The target was an endonuclease domain-containing protein from Sphingomonadaceae.

Target sequence: MRQNPTPPEAHLWYHLRAKRFEATKFRFQTVLGSYIVDFTSRTAMLAIEIDGDTHATQQDYDATRTSYLECEGFRVLRFTNSDVMTNLDAVLTTIANAISERRK

Starting nanobody, numbered sequentially along its chain: QLQLVESGGGLVQAGGSMRLSCAASGTIINYLMGWHRQAPGKQRELVARIADDFTKYDDSVKGRFTISRDNTKNTVYLQMNSLKVEDTAVYYCAARNITITGGPGNDFDYWGQGTQVTVSS

A model of the two together, with the target as the first chain:
């Protein structure tokens, strides 16, 4: 059962769901190992995380999680709540560029 | 800018063992580290990768090769056992900073110059 998305998660998910973005399938809240990842695409091998604005206080926690995902072959992209809510065009551009680079 | 220097390559008989080392010019803690190899006339291929304590291996080397690292020496190792003639290649150490969001390419950012491993029958 999926958890209710936060407002930033819902905002981004609206643009990614149903292959709307770059003809790429994304899933919301995917289980990978011991982690639940906000957004994933297995065709692009991307993992997208929306973190709170207190990134510095969670750095060691995020490092282990990122290491696992990267070692499994995912490129991890991280955005803040503010990035998504106030600068969505830049977020989407970053994701589009990552999709393009992963498709070679 | 991270610099990587491989060592430990050479000539070895099939069935033998060899350990490669990759010395980094700075901390490797926040990096995905990997070993790739390229045999003559073939494309470069990933052999093994490590981030934190997580490892992944190409199927052709599973059970024979072990990647490890020593963060205090900023060094990554590849222990190669039960070597076969088809393991003959130039072996490259590679690194990518995993704390940088949206970095370029799908590939590792930093590469060593390579060390030759030759397995004779």
């Amino acid at each position: 059962m999926r958890q209710n998305p936060t407002p930033p998660e819902a905002h981004l998910w609206y643009h990614l769901r149903a292959k709307r973005f770059e003809a790429t399938k994304f899933r919301f809240q995917t289980v990978l190992g011991s982690y639940i990842v906000d957004f994933t695409s297995r065709t692009a091998m991307l993992a997208i995380e929306i973190d709170g604005d207190t990134h510095a206080t969670q750095q060691d926690y995020d490092a282990t999680r990122t290491s696992y995902l990267e070692c499994e072959g995912f490129r991890v992209l991280r955005f803040t709540n503010s990035d998504v809510m106030t600068n969505l065009d830049a977020v989407l551009t970053t994701i589009a560029n990552a999709i393009s680079e992963r498709r070679k | 800018q991270l610099q990587l220097v491989e060592s430990g390559g050479g000539l070895v008989q099939a069935g033998g063992s060899m350990r490669l080392s990759c010395a980094a010019s700075g901390t490797i803690i926040n990096y995905l580290m990997g070993w790739h190899r390229q045999a003559p006339g073939k494309q470069r291929e990933l052999v093994a990768r490590i981030a934190d304590d997580f490892t992944k291996y190409d199927d052709s080397v599973k059970g024979r090769f072990t990647i490890s690292r020593d963060n205090t020496k900023n060094t990554v190792y590849l222990q190669m056992n039960s070597l076969k003639v088809e393991d003959t290649a130039v072996y490259y150490c590679a690194a990518r900073n995993i704390t940088i969001t949206g970095g370029p390419g799908n590939d590792f950012d930093y590469w060593g110059q390579g060390t030759q491993v030759t397995v004779s029958s």

All structures and binding effects reported here came from prediction, not measurement.

Round 1 applied Arg49Leu + Gly105Pro to the binder. Arg49 in CDR2 had packed against target Cys71 and hydrogen-bonded to its backbone; the backbone of Gly105 in CDR3 had bonded to target Glu101. With these changes, binding was predicted to weaken sharply. No reliable pose emerged. Leucine's side chain and proline's backbone cannot donate hydrogen bonds, so either could have been responsible.

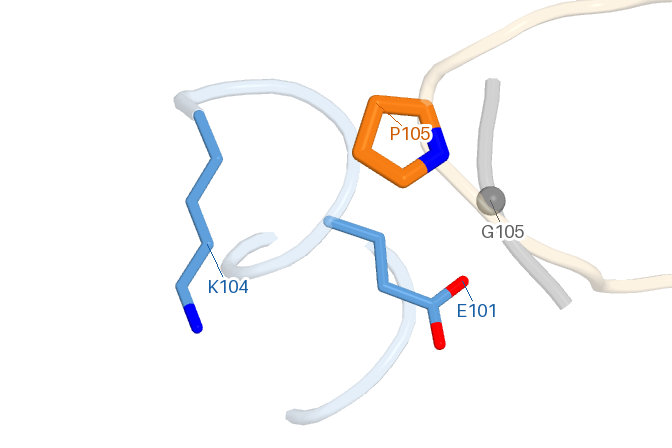
Gly105Pro with target Glu101 and Lys104, the old side chain in gray, the new in orange and target residues in blue. Dashes in these pictures mark polar contacts in a single prediction; the text follows the consensus of the predictions, so the two can differ.

Round 2 tried Ala51Gln + Arg96Lys. Ala51 in CDR2 had rested on target Ser67, while Arg96 in CDR3 had salt-bridged target Glu70 and lain against the like-charged target Arg75. The computed effect on binding was a large decrease. The binder's placement became uncertain. Glutamine may have crowded the helix, or the shorter lysine may have bridged poorly.

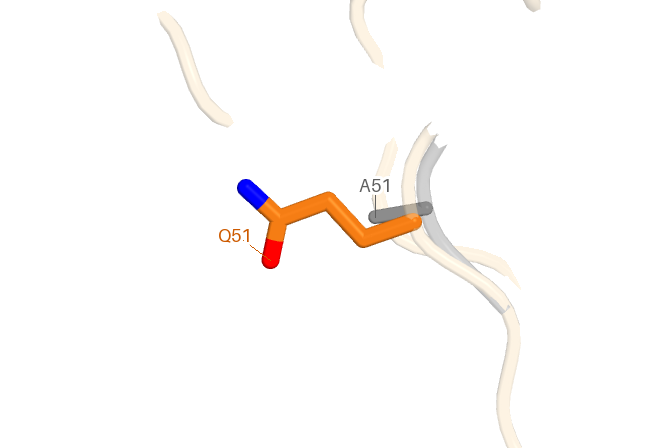
Ala51Gln, with the old binder overlaid on the new pose and no target residue near enough to draw.

Round 3 combined Ile50Phe + Phe54Lys + Gly105Trp. In CDR2, Ile50 had grazed target Cys71 and Phe54 had covered target Thr64, Ser67, Tyr68 and Cys71; Gly105 had bonded to target Glu101. If tested, the variant was expected to fall far behind the incumbent. Its pose was unresolved. Putting a charge in place of a broad packing ring was one plausible cause.

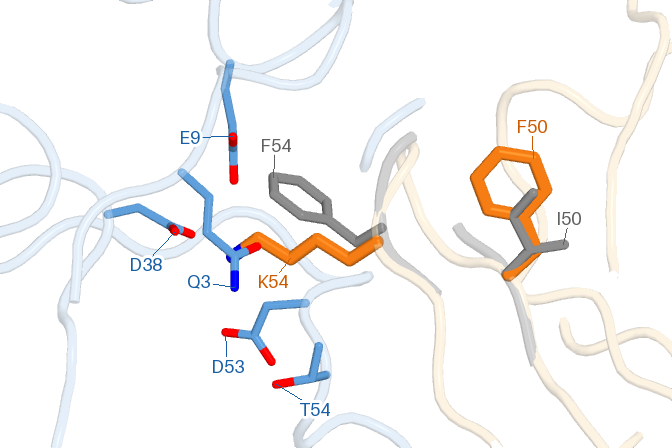
Phe54Lys + Ile50Phe with target Gln3, Glu9, Asp38, Asp53 and Thr54, the old binder overlaid on the new pose.

Round 4 made Ile98Asn + Asn106Trp in CDR3. Ile98 had leaned on target Ser67 and Glu70, and Asn106 had brushed target Arg75. Contact with the target was predicted to weaken. No trustworthy pose distinguished lost nonpolar packing at 98 from excess bulk at 106.

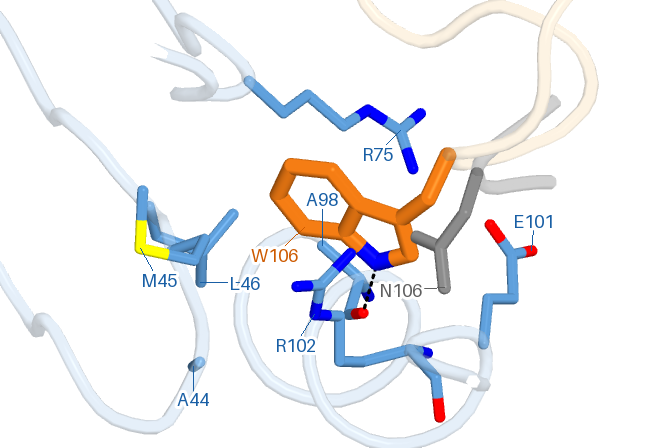
Asn106Trp with target residues including Leu46, Arg75, Ala98 and Glu101.

Round 5 introduced Phe54Asn + Thr101Gly. Phe54 had covered the target helix around Tyr68, and Thr101 in CDR3 had met target Leu77 and Arg78. Predicted binding showed a large decrease. The complex could not be modelled confidently, perhaps because both changes removed packing surface.

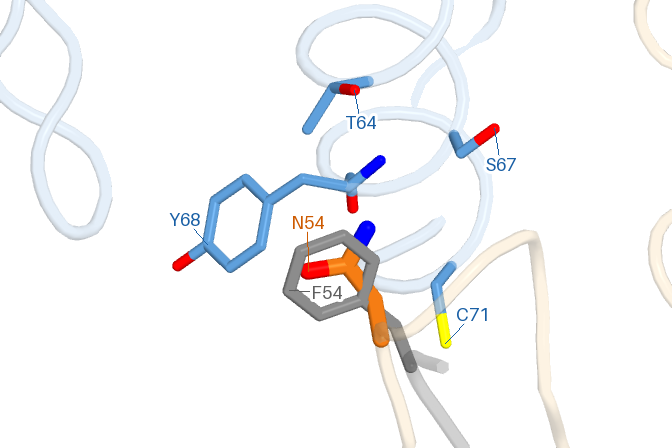
Phe54Asn with target Thr64, Ser67, Tyr68 and Cys71.

Round 6 tested Arg96Trp alone, replacing the residue that paired with target Glu70 beside target Arg75. The variant was expected to trail the incumbent. It had no dependable pose. Losing the salt bridge, or adding a rigid ring, probably outweighed any relief from repulsion between the arginines.

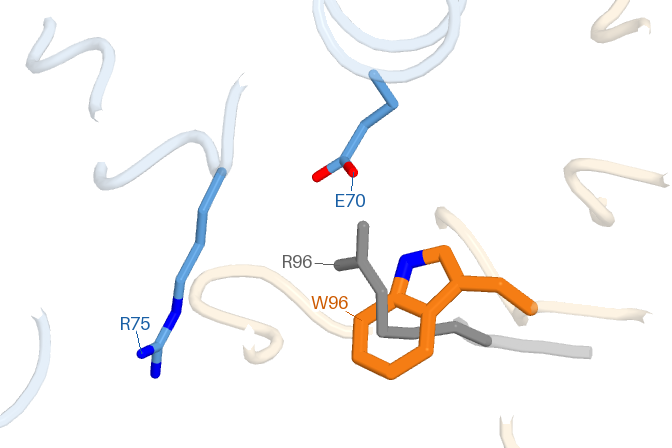
Arg96Trp with target Glu70 and Arg75.

Round 7 applied Asp52His + Gly105Glu. Asp52 in CDR2 had skimmed target Thr64 and Ser67, and Gly105 had bonded to target Glu101. Binding was predicted to weaken. His52 packed against target Ser67 and hydrogen-bonded to it, but Glu105 held no lasting contact. Repulsion from target Glu101 and the lost backbone bond may have outweighed that gain.

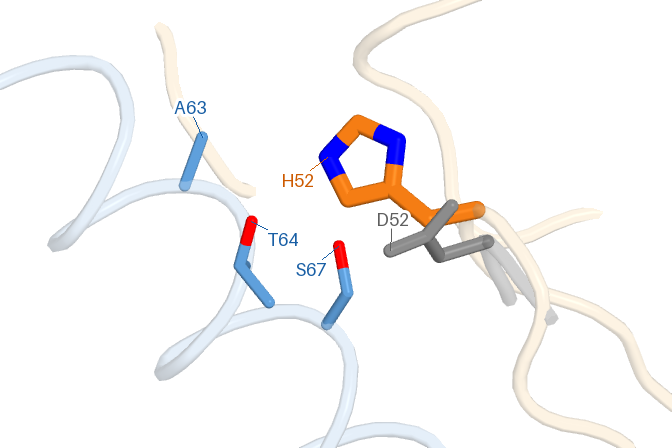
Asp52His with target Ala63, Thr64 and Ser67.

Round 8 tried Arg49Leu + Gly105Lys, replacing the hydrogen-bond partners of target Cys71 and Glu101. The computed result was a large drop in binding, with no credible pose. Lysine could in principle have paired with the glutamate, so suspicion fell on losing Arg49, although that change was not isolated.

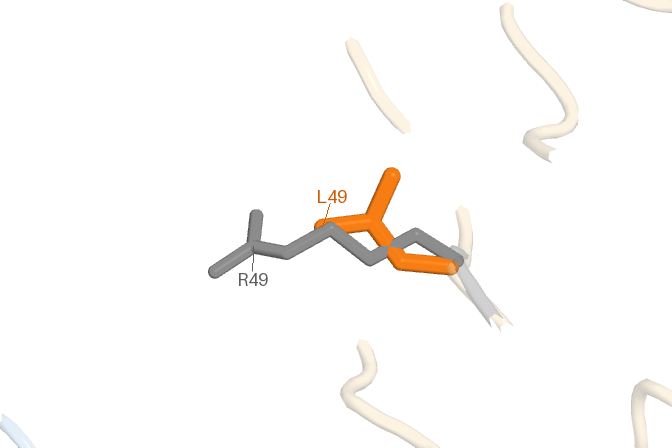
Arg49Leu, with the old binder overlaid on the new pose and no target residue within drawing range.

Round 9 combined Gly102Asn + Gly103Arg + Pro104Val in CDR3. Gly102 had grazed target Leu77 and Thr94, Gly103's backbone had bonded to target Arg75, and Pro104 had brushed target Arg75 and Glu101. The variant was expected to come out ahead and became the incumbent. Asn102 hydrogen-bonded to the backbone of target Arg78 and Val104 packed against target Glu101, while Arg103 made only glancing contact. The new hold on strand and helix likely repaid the bond lost at 103.

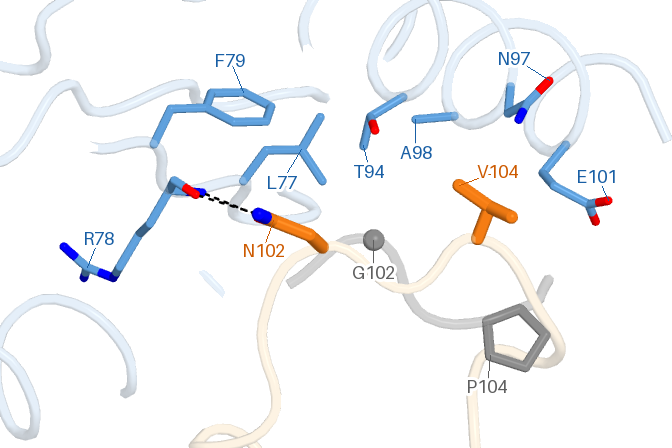
Gly102Asn + Pro104Val with target residues including Leu77, Arg78, Asn97 and Glu101.

Round 10 made Arg49Tyr + Asp52Gly + Gly105Asn. Arg49 had held target Cys71; Asp52 had only skimmed target Thr64 and Ser67, and Gly105 target Arg75 and Glu101. Contact was predicted to weaken greatly. The pose was uncertain, but Arg49 had the most to lose and seemed the likeliest cause.

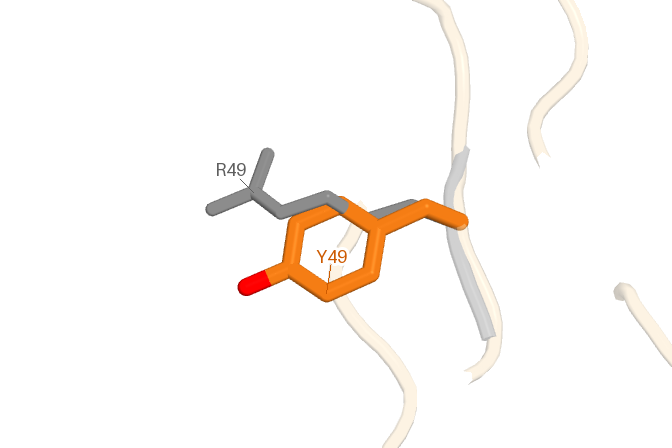
Arg49Tyr, with the old binder overlaid on the new pose and no target residue close enough to show.

Round 11 introduced Asn102Leu + Arg103Gly + Val104Pro. Asn102 had bonded to target Arg78, Arg103 had grazed target Arg75 and Leu77, and Val104 had rested on target Glu101. Computed binding decreased. Leu102 met target Phe79 but made no hydrogen bond, and the restored Gly103 and Pro104 touched the target only lightly. The new nonpolar contact apparently did not cover the losses.

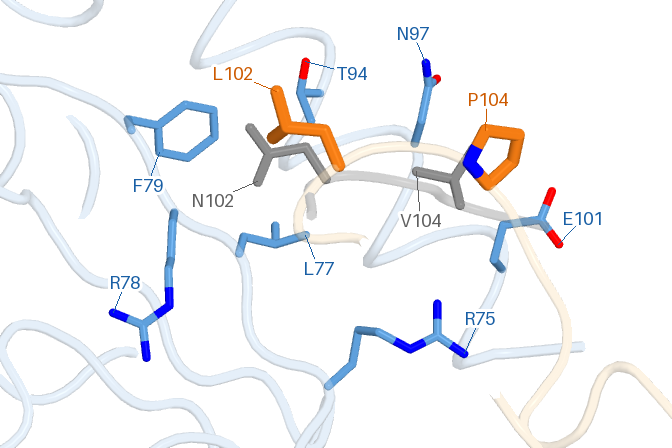
Asn102Leu + Val104Pro with target residues including Arg75, Arg78, Phe79 and Glu101.

Round 12 tested Asn102His alone, again replacing the partner of the target Arg78 backbone. It was expected to land far behind the incumbent. His102 merely brushed target Leu77 and Thr94, and binder Leu32 lost its packing against target Cys71. The ring probably could not reproduce the amide's hydrogen-bond geometry.

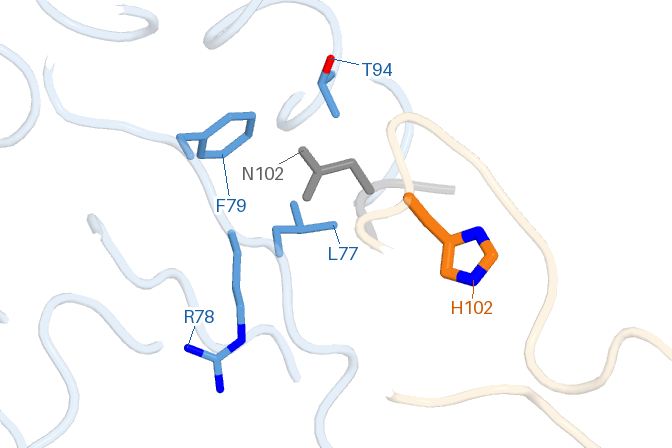
Asn102His with target Leu77, Arg78, Phe79 and Thr94.

Round 13 applied Arg49His + Lys56Trp + Thr101Asp. Arg49 had held target Cys71, Lys56 in CDR2 had salt-bridged target Glu72, and Thr101 had leaned on target Arg78. Binding was predicted to weaken sharply. No reliable placement was found. Removing positive charges facing the acidic end of the target helix was a plausible reason.

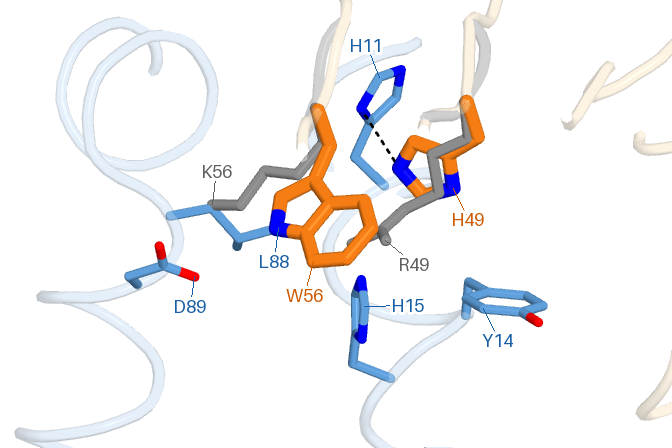
Arg49His + Lys56Trp with target His11, Tyr14, His15, Leu88 and Asp89, the old binder overlaid on the new pose.

Round 14 tried Thr99Ser + Asn106Ala in CDR3, where neither residue had a persistent target contact in the incumbent. Predicted binding increased, and both changes were kept. Ser99 still lacked a steady contact and Ala106 grazed target Arg75. Binder Asn102 gained packing against target Leu77, while binder Thr101 lost its own against target Arg78. Smaller side chains may have let the loop resettle, but the contacts gave no clear explanation.

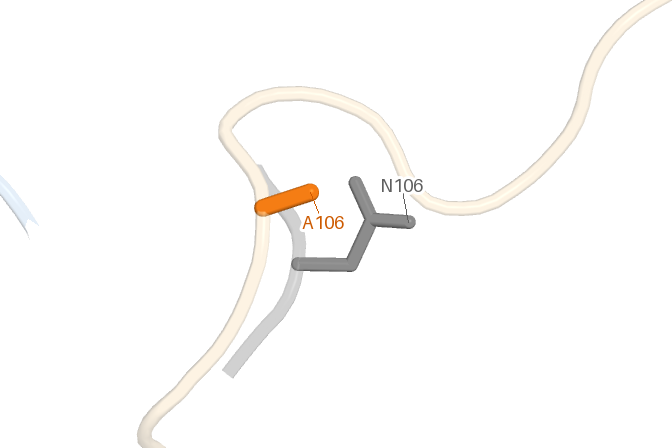
Asn106Ala, with no target residue near enough to draw.

Round 15 made Gly105Ser, at a glycine that by then only brushed target Glu101. The variant was expected to beat the incumbent and replaced it. Ser105 touched target Arg75 and Glu101 lightly. Binder Val104 gained a backbone hydrogen bond to target Arg75 and packing against target Asn97. Binder Ala106 settled against that arginine, while binder Arg96 no longer crowded it. The benefit seemed indirect, through better loop seating and less charge repulsion.

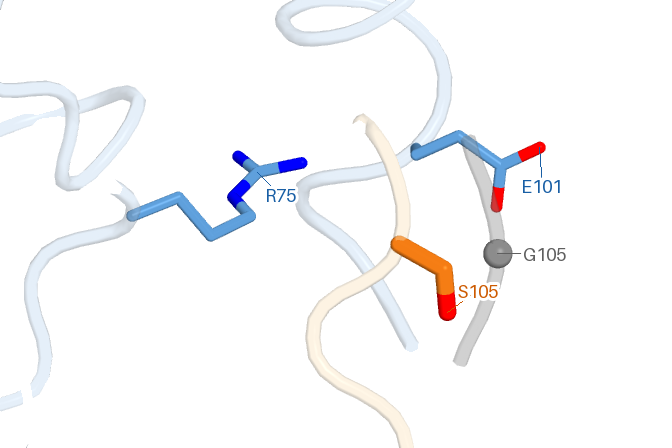
Gly105Ser with target Arg75 and Glu101.

Round 16 combined Arg49Ser + Asn102Trp. Arg49 had held target Cys71, and Asn102 had engaged target Leu77 and Arg78. Binding was predicted to weaken greatly. Trp102 kept the bond to the target Arg78 backbone and packed against target Phe79, Asp83 and Thr94, and binder Lys56 and Thr101 also gained contacts. However, Ser49 scarcely reached target Cys71, and binder Ala106 lost its packing. Losing Arg49 probably mattered, though tryptophan's bulk could have contributed.

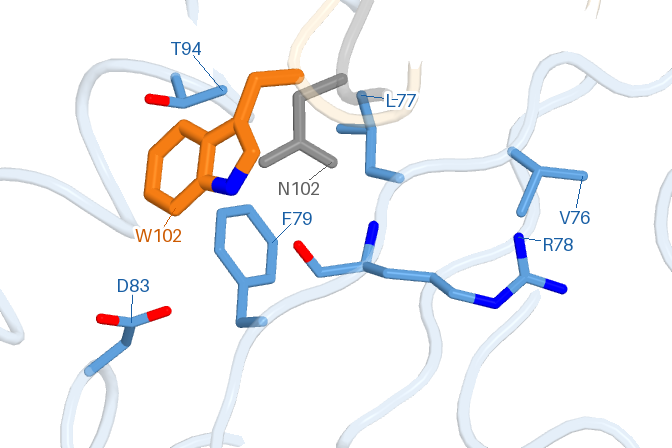
Asn102Trp with target residues including Arg78, Phe79, Asp83 and Thr94.

Round 17 tested Leu32Lys in CDR1, where leucine had rested on target Cys71. The computed effect was a decrease in binding. Lys32 packed against target Glu70 and salt-bridged it, but binder Arg96 again crowded target Arg75. Binder Asn102 and Ala106 lost packing, and the backbone bond to target Arg75 passed from Val104 to Ser105. The extra ion pair apparently cost more than it supplied.

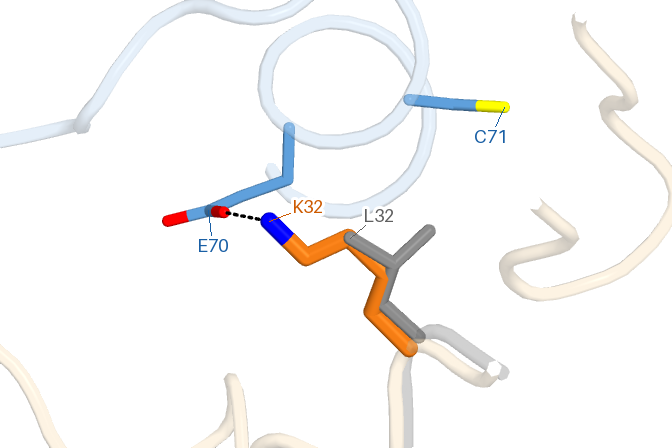
Leu32Lys with target Glu70 and Cys71.

Round 18 introduced Phe54Ile, replacing the ring that spanned target Thr64, Ser67, Tyr68 and Cys71. If tested, it was expected to come out behind the incumbent. Ile54 kept that packing except against target Thr64, suggesting that the ring's reach mattered as well as its nonpolar character.

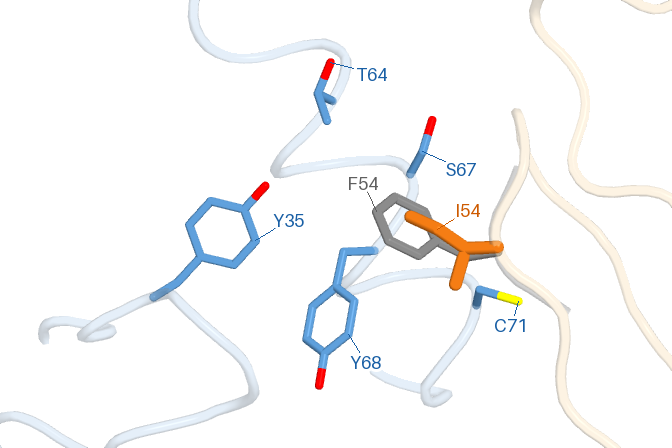
Phe54Ile with target Tyr35, Thr64, Ser67, Tyr68 and Cys71.

The best design was the incumbent from round 15, carrying Thr99Ser + Gly102Asn + Gly103Arg + Pro104Val + Gly105Ser + Asn106Ala. It had a confidently modelled interface and was predicted to bind far better than the start.

Final sequence: QLQLVESGGGLVQAGGSMRLSCAASGTIINYLMGWHRQAPGKQRELVARIADDFTKYDDSVKGRFTISRDNTKNTVYLQMNSLKVEDTAVYYCAARNISITNRVSADFDYWGQGTQVTVSS

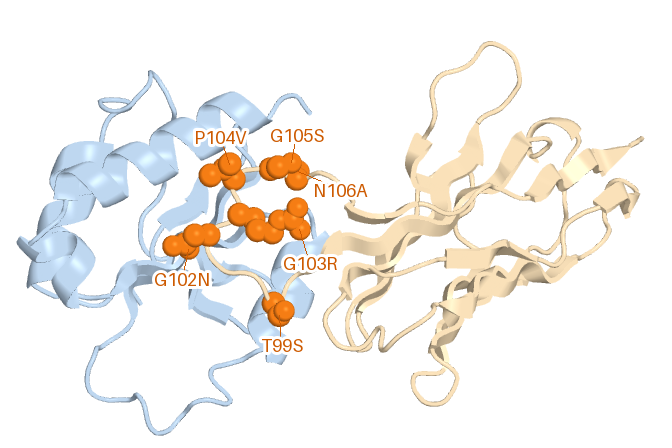
The final complex, with the target pale blue, the binder pale orange and side chains that differ from the start as orange spheres.

The predictions favored preserving the binder's hold on the target helix from Thr64 to Glu72. That meant a broad aromatic ring at binder position 54, nonpolar Leu32 and Ile98, small Ala51, and Arg49 reaching the target Cys71 backbone. Binder Lys56 and Arg96 supplied positive partners for target Glu72 and Glu70. Single changes supported the choices at 32, 54 and 96; the rest relied on combinations, although every variant lacking Arg49 fared far worse.

Along the target strand from Arg75 to Phe79 and the neighboring helix, the predictions favored a CDR3 with Asn102 bonding to the strand backbone, compact nonpolar Val104, and small Ser105 and Ala106. They disfavored histidine at 102, lysine at 32, and combinations that placed proline, bulk or charge at 105. A new contact was not worth pursuing in these models when established ones were lost to a greater cost.